Reshaping a nanobody against a coral pentraxin

The starting design is a 115-residue nanobody that sets all three CDR loops, plus some framework, against a largely acidic face of a pentraxin family member from the coral Pocillopora. The structures and binding changes described here come from computation, and none has been observed in an experiment.

Target: MPFQLFLLGYLLVFPAPRSIENYAMKYPAIPSDLSQLSLCFFVKVVTDQKLQSIFSYAKLDENDIYAESSPTETALGINDKHGSFNASVYDGAWHHLCFTWENTYGELRLYKNGQFEGQHMGFEVGYTVRSGGHLVLGQDQDTVGGGFELENTLNSQLAEVNMWDRVLSEKEIAAQYTNCRIPSGSVVTWSEFKTLTHGSVIVKH

Starting nanobody: QVQLVESGGALVQPGGSLRLSCAASGFISNLRKMRWYRQAPGKEREWVAGMYVSSGFKSYEDSVKGRFTISRDDARNTVYLQMNSLKPEDTAVYYCNVKQRGNYWGQGTQVTVSS

Co-folded model of the target and the binder:
Amino acid sequence: MPFQLFLLGYLLVFPAPRSIENYAMKYPAIPSDLSQLSLCFFVKVVTDQKLQSIFSYAKLDENDIYAESSPTETALGINDKHGSFNASVYDGAWHHLCFTWENTYGELRLYKNGQFEGQHMGFEVGYTVRSGGHLVLGQDQDTVGGGFELENTLNSQLAEVNMWDRVLSEKEIAAQYTNCRIPSGSVVTWSEFKTLTHGSVIVKH
Amino acid sequence: QVQLVESGGALVQPGGSLRLSCAASGFISNLRKMRWYRQAPGKEREWVAGMYVSSGFKSYEDSVKGRFTISRDDARNTVYLQMNSLKPEDTAVYYCNVKQRGNYWGQGTQVTVSS
Repeated sequence: MPFQLFLLGYLLVFPAPRSIENYAMKYPAIPSDLSQLSLCFFVKVVTDQKLQSIFSYAKLDENDIYAESSPTETALGINDKHGSFNASVYDGAWHHLCFTWENTYGELRLYKNGQFEGQHMGFEVGYTVRSGGHLVLGQDQDTVGGGFELENTLNSQLAEVNMWDRVLSEKEIAAQYTNCRIPSGSVVTWSEFKTLTHGSVIVKH
Repeated sequence: QVQLVESGGALVQPGGSLRLSCAASGFISNLRKMRWYRQAPGKEREWVAGMYVSSGFKSYEDSVKGRFTISRDDARNTVYLQMNSLKPEDTAVYYCNVKQRGNYWGQGTQVTVSS
């Protein structure tokens, strides 16, 4: 899969040293309220063993959606609730991560490199993610639209960040990794971000 | 709404130790992380340490790593900062922080490390 990444578009490099000025931001983002979502991306953690703040979305408060990794876990948060998975991406290689969530039964799942890693049930049952918020790559938001802090940044490479308003099937997720078939997201589309970067973020083809 | 109260700040000699406490009251659900910050005179407030509630993952600012330890007592709803091998540059007001539908800060507790 990583070999073909250059043939499909671009990646973003969030370089050392870490900086609160390095991010990509879209506002307003997410065109309709979400009762379901799938968030998928490719990430390569450089040699840094610190927290990687990959994705944050804030509308009602600063933690409406966030995705992050540490050496010991990978997590998705929704409505300020933390959904942790015992999965690591800190080996210097490209990894594919997909989270899926729906609000009827509160099923939150993680897939790593096309393989199921785990699930939480009862996760934010009945919650609806509100549309039109601030979407940031490479920073956590401590206030809506801002509140960037150095410990909550990214020093990694990122590609194909896409979001759908439905739960992708296991076959769809596996195809993104094993067959390099990466469809554009229906509610967040990777192509949007190459002109939305700030600071020292590098758009690499 | 959450209320945070720090305690344990004191005057200590270089090389000494202190344990700070942060007692949280009020409704705490969906808690992501608990953090310690400090602010020295004439400086901006800086992050010191953080702990992710569900995983227990702990992180530290480089200058305190190996000397400070964050921990939690779930039964008492309290977070601690154990500070060892204290240096004059650790002199500051220390603040506890929680993010839960906003940012909540305590009033701070003064730590003074004097030679």

Residues are numbered sequentially along each chain, without an antibody scheme. In CDR1, R32 forms salt bridges with the target's E68 and D140, hydrogen-bonds to N63 and lies against Y66, while R35 pairs with the target's D142, E149 and E151. CDR2 supplies Y52 and F57 for packing, and CDR3 adds the positive charges of K99 and R101. Mutations are always in the nanobody, and each mutant is compared with the baseline, the best design so far.

The first mutant, R32K with F57Q, is predicted to weaken binding. The model cannot place it reliably, so its contacts are unknown. Lysine keeps the charge but lacks arginine's broad hydrogen-bonding head, and glutamine removes the ring that rests on the target's S70 and P71. Either could matter.

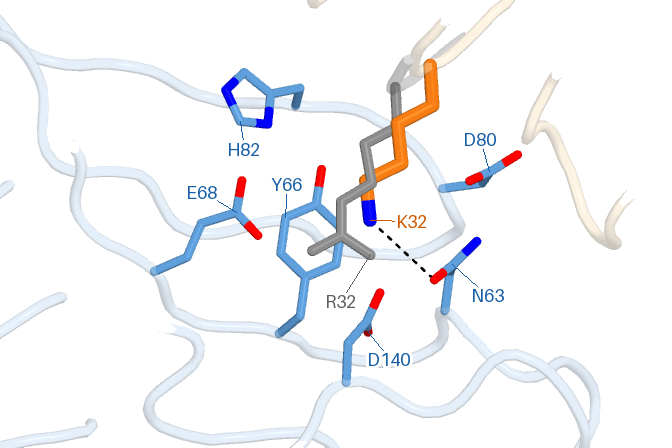
R32K near the target's N63, Y66, E68 and D140, with the old side chain gray, the new one orange and target residues blue. Throughout, dashed lines are the polar contacts of just the one model drawn; the description keeps to bonds found in a majority of the models.

L31K with Y52H also weakens predicted binding, again with no trustworthy pose. L31 has no lasting contact to lose, but Y52 lies against the target's L51, E68 and H82, where a more polar histidine may fit less well.

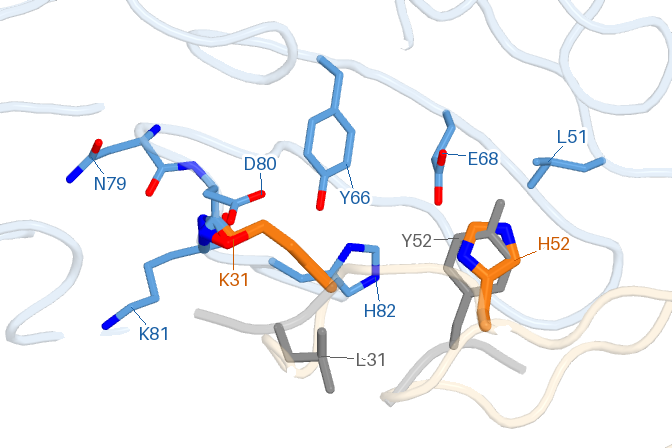
Y52H and L31K with the target's L51, E68, K81 and H82.

Pairing R32Q with R101K is predicted to weaken binding, and the pose is uncertain. Glutamine cannot form R32's salt bridges. The other change affects an arginine that pairs with the target's D61 and hydrogen-bonds to N79 and, through backbone, D80.

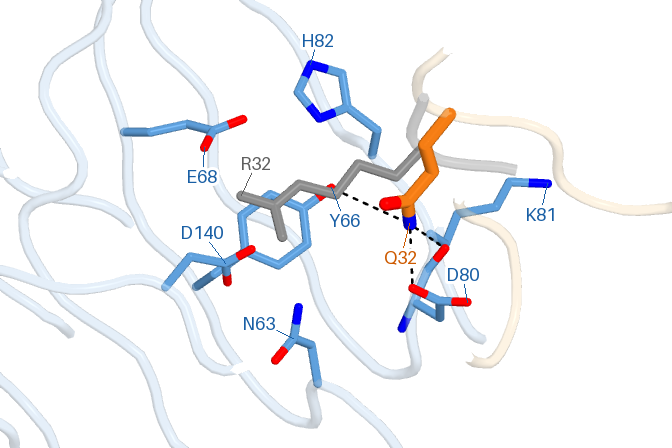
R32Q near the target's N63, Y66, E68 and D140.

Y52L with R101K is predicted to strengthen binding, and both enter the baseline. Leucine keeps only the contact with the target's L51, a natural hydrophobic partner, and K101 simply rests against the target's D80. The nanobody's K33 gains a salt bridge to the target's E151, but the mutated sites lose contacts, so these hardly explain the improvement. Since R101K appears here too, R32Q looks the likelier problem in the previous mutant.

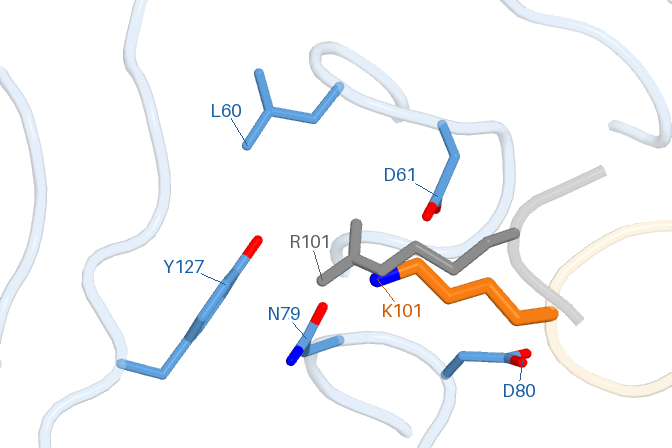
R101K beside the target's D61, N79 and D80.

With L52R and K101S, predicted binding weakens sharply, and no dependable pose emerges. The pair puts a charge beside the target's hydrophobic L51 and removes one from beside its acidic D80, both plausible costs.

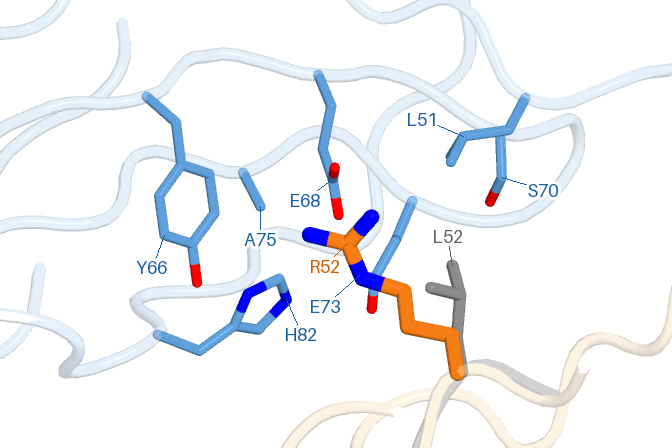
L52R, laid onto the earlier pose, near the target's L51, E68 and H82.

The triple mutant R32K, R35M and F57N is predicted to weaken binding greatly. Its placement is unresolved, but it alters both CDR1 arginines and removes the ring at 57. Methionine cannot replace R35's salt bridges, now with the target's D142 and E151.

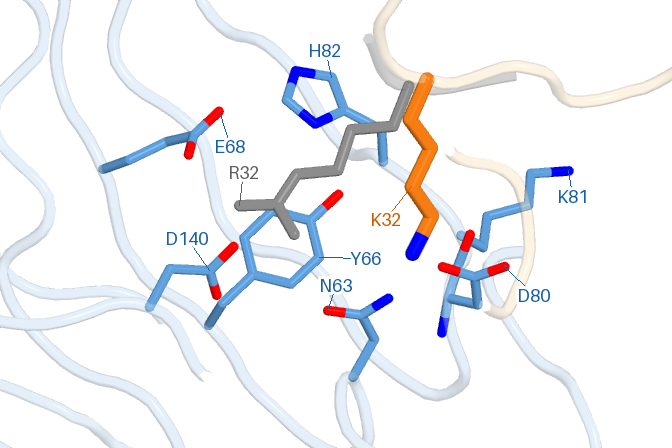
R32K, laid onto the earlier pose, near the target's N63, Y66, E68 and D140.

L52S with N103R likewise weakens predicted binding by a wide margin and leaves the pose in doubt. Serine offers the target's L51 little hydrophobic surface. N103 only grazes the target's E62 and D142, where arginine seems electrostatically reasonable, so L52S is the more obvious suspect.

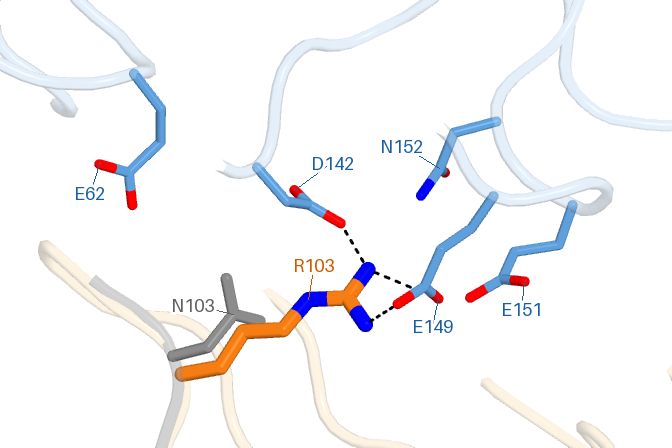
N103R among the target's E62, D142, E149 and E151.

Next come R35F and S54T, predicted to weaken binding severely. The model finds no convincing arrangement. Phenylalanine brings an uncharged ring to an acidic cluster, and threonine's extra methyl might disturb S54's hydrogen bonds to the target's E73 and H82.

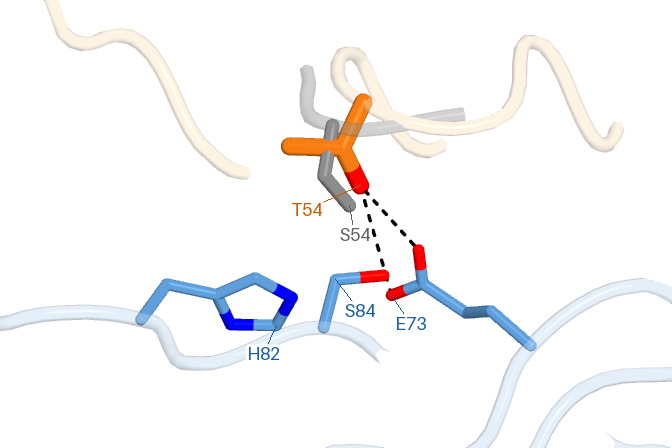
S54T beside the target's E73, H82 and S84.

Combining R32G, S54Y and K101S gives much weaker predicted binding, also without a reliable pose. Two positive charges vanish, and a bulky ring replaces a small hydrogen-bonding serine. Their separate costs cannot be untangled.

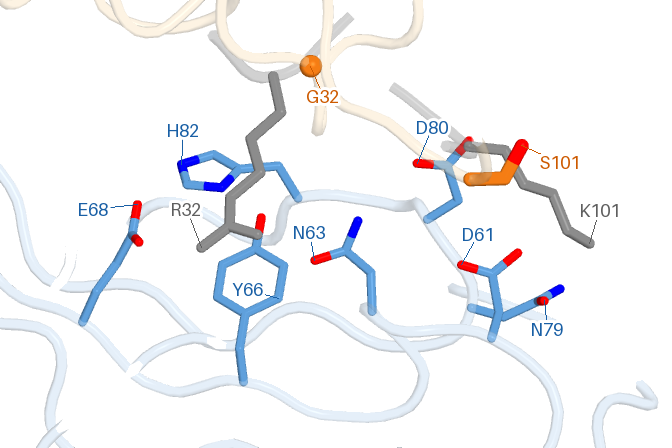
K101S and R32G with the target's D61, N63, E68 and D80.

S54V, S55Y and N103D together are predicted to weaken binding. Where S55 makes only glancing contact, tyrosine reaches the target's L51, E68 and S70 and hydrogen-bonds to E68. But valine only touches the target's H82, giving up serine's hydrogen bonds, and D103 brings negative charge to an acidic region without finding a partner. The nanobody's K33 gains salt bridges while R35 loses one and Y37 loses a hydrogen bond. New contacts alone do not guarantee a better prediction.

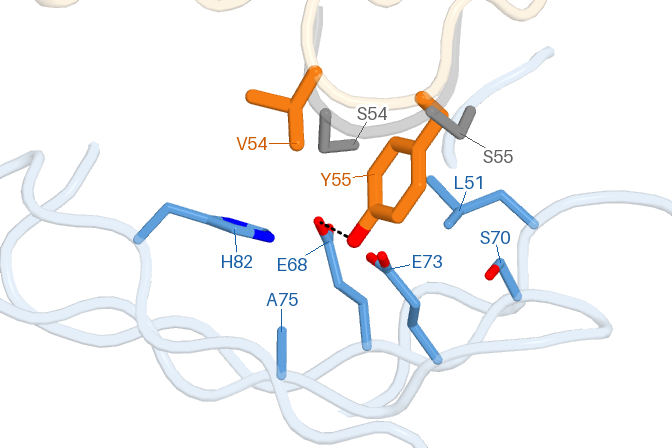
S55Y and S54V, with the old nanobody laid onto the new pose, near the target's L51, E68, E73 and H82.

For K33P with S55T, the prediction is a steep weakening of binding, with the pose unsettled. Proline forfeits K33's salt bridge to the target's E151 and hydrogen bond to N152, and it may distort CDR1. S55 has little contact to lose.

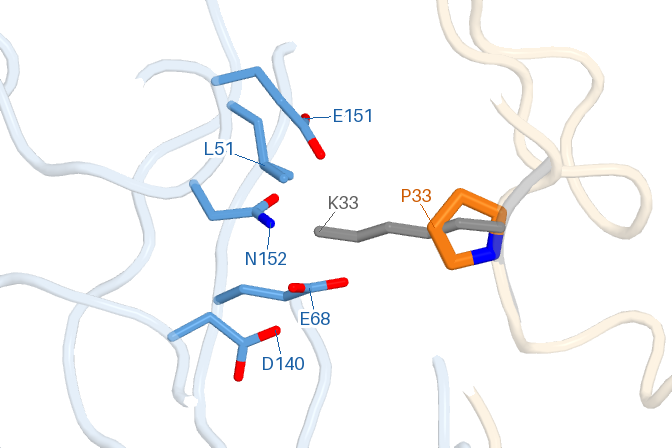
K33P, laid onto the earlier pose, near the target's E151 and N152.

L52Q, S55T and N103W are predicted to weaken binding heavily, and the model cannot dock the mutant with confidence. Once more a polar residue faces the target's L51, while tryptophan may be too bulky near its E62 and D142.

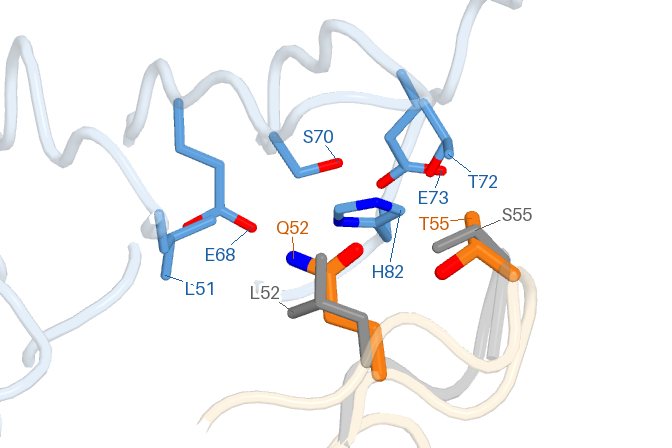
L52Q and S55T, laid onto the earlier pose, near the target's L51, T72 and E73.

L52I with S55N leaves predicted binding essentially unchanged, so the baseline stays. Isoleucine preserves the contact with the target's L51, consistent with a preference for hydrophobic side chains here. N55 hydrogen-bonds to the target's S70 and touches E73, and K101 gains a hydrogen bond to the target's N79, with no net benefit.

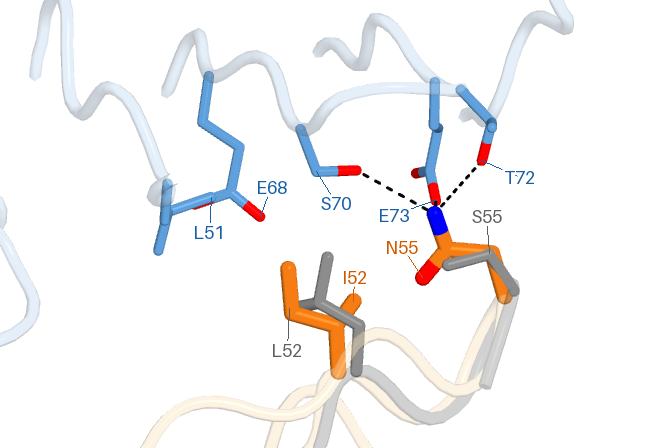
L52I and S55N with the target's L51, S70 and E73.

K33Y, Q100L and N103K are predicted to strengthen binding, and all three carry forward. K103 forms salt bridges with the target's D142 and E149, which asparagine cannot do. Y33 keeps the hydrogen bond to the target's N152 but gives up the bridge to E151, and L100 retains a backbone hydrogen bond to the target's N63. Other pairings shift, with K99 trading the target's D140 for E62. The added charge at 103 is an appealing explanation, though it is not tested alone.

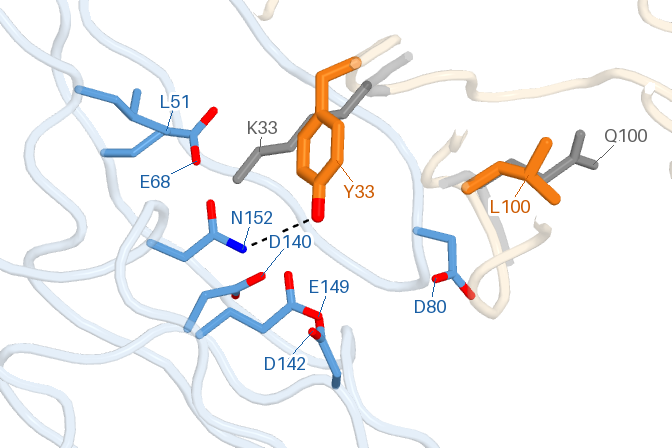
K33Y and Q100L with the target's L51, D140, E149 and N152.

L31A with M34L strengthens predicted binding and becomes the new baseline. Neither position holds a steady contact before or after, and the nanobody's L100 and G102 lose backbone hydrogen bonds to the target. Contacts do not explain this gain, which might reflect how CDR1 is supported internally.

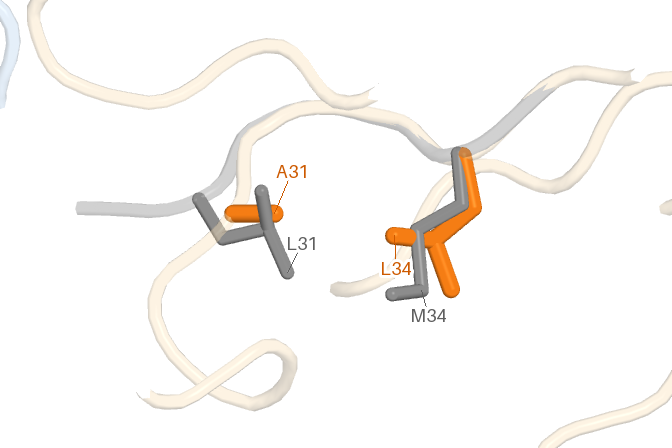
L31A and M34L, with no target residue close enough to draw.

S54N with K99T is predicted to weaken binding. Asparagine still hydrogen-bonds to the target's E73 and adds S84, although its bond to H82 becomes a simple contact. Threonine loses K99's salt bridges to the target's E62 and D142, probably the greater cost, despite new contacts from the nanobody's Y33.

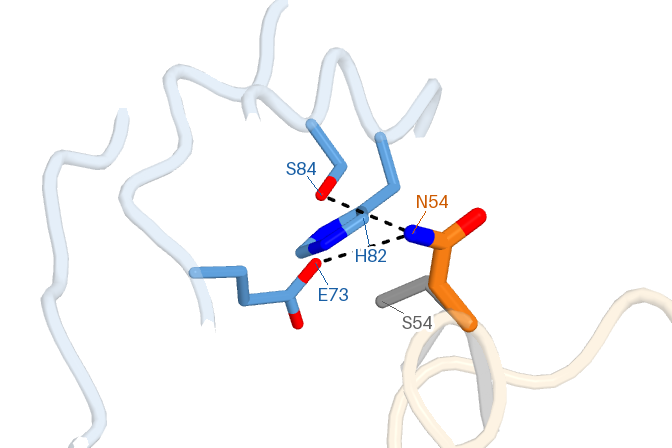
S54N beside the target's E73, H82 and S84.

Under Y33S, S55G and K99G, predicted binding weakens drastically. K99's salt bridges disappear again, G55 scarcely reaches the target's E73, and S33 loses even tyrosine's by now light contacts. L52 also parts from the target's L51, suggesting that the smaller side chains loosen the wider interface.

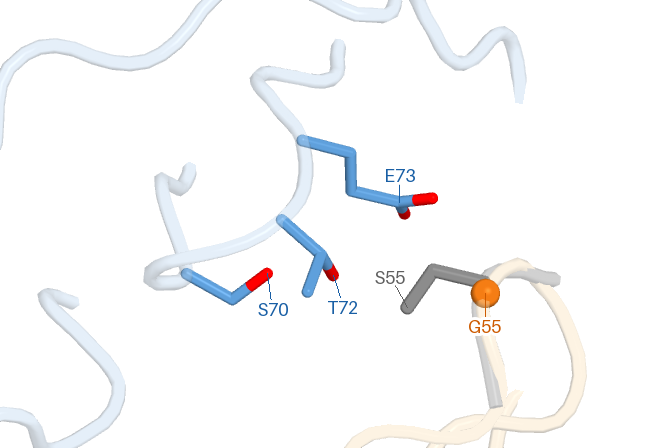
S55G near the target's S70, T72 and E73.

R35S with F57I is predicted to weaken binding substantially. Serine loses R35's salt bridge to the target's E149 and hydrogen bond to N152. Isoleucine touches the target's T72 in place of S70 and P71. K103 gains a bridge to the target's E151, but K99 loses its bridge to E62.

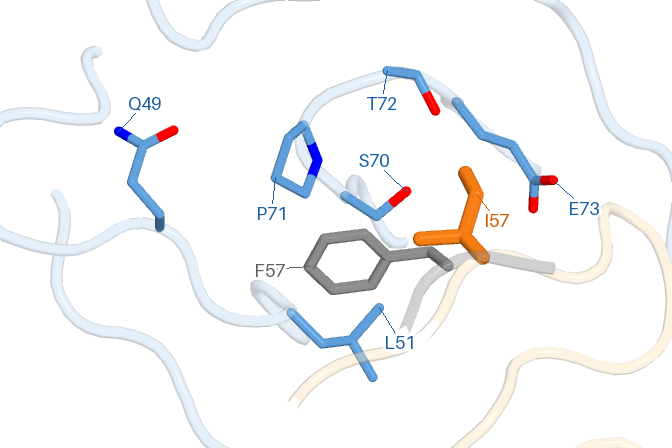
F57I near the target's S70, P71 and T72.

The best design overall carries L31A, K33Y, M34L, Y52L, Q100L, R101K and N103K. It is predicted to bind far more strongly than the start, with a confidently modelled interface.

Final nanobody: QVQLVESGGALVQPGGSLRLSCAASGFISNARYLRWYRQAPGKEREWVAGMLVSSGFKSYEDSVKGRFTISRDDARNTVYLQMNSLKPEDTAVYYCNVKLKGKYWGQGTQVTVSS

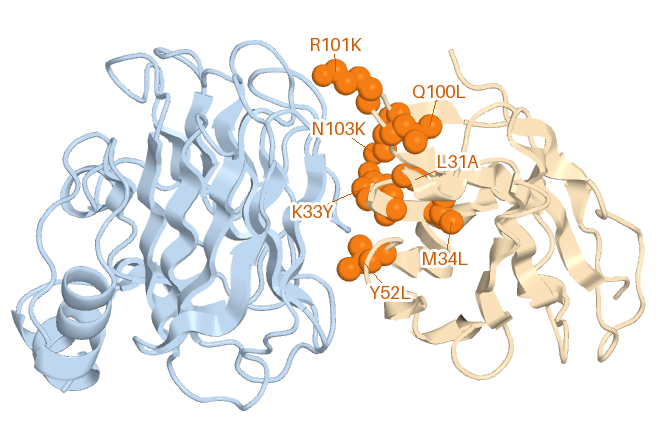
The final complex, with the target pale blue, the nanobody pale orange and the changed side chains as orange spheres.

The predictions favor a binder that meets this target's acidic residues with long, positive side chains. Arginine at 32 engages the target's E68 and D140, and arginine at 35 its E149 and N152. Lysines at 99, 101 and 103 cover the target's D61, E62, D80, D142 and E149. The framework's Y37 and W47 add support around the target's E151.

In CDR2, the predictions favor leucine or isoleucine at 52 against the target's L51, a small hydrogen-bonding serine at 54 for E73 and H82, and phenylalanine at 57 over S70 and P71. They argue against replacing the arginines at 32 and 35, removing the charge at 99 or 101, putting a strongly polar residue at 52, or adding an acid at 103. Because every mutant combines changes, these preferences remain inferences from recurring patterns and modelled contacts.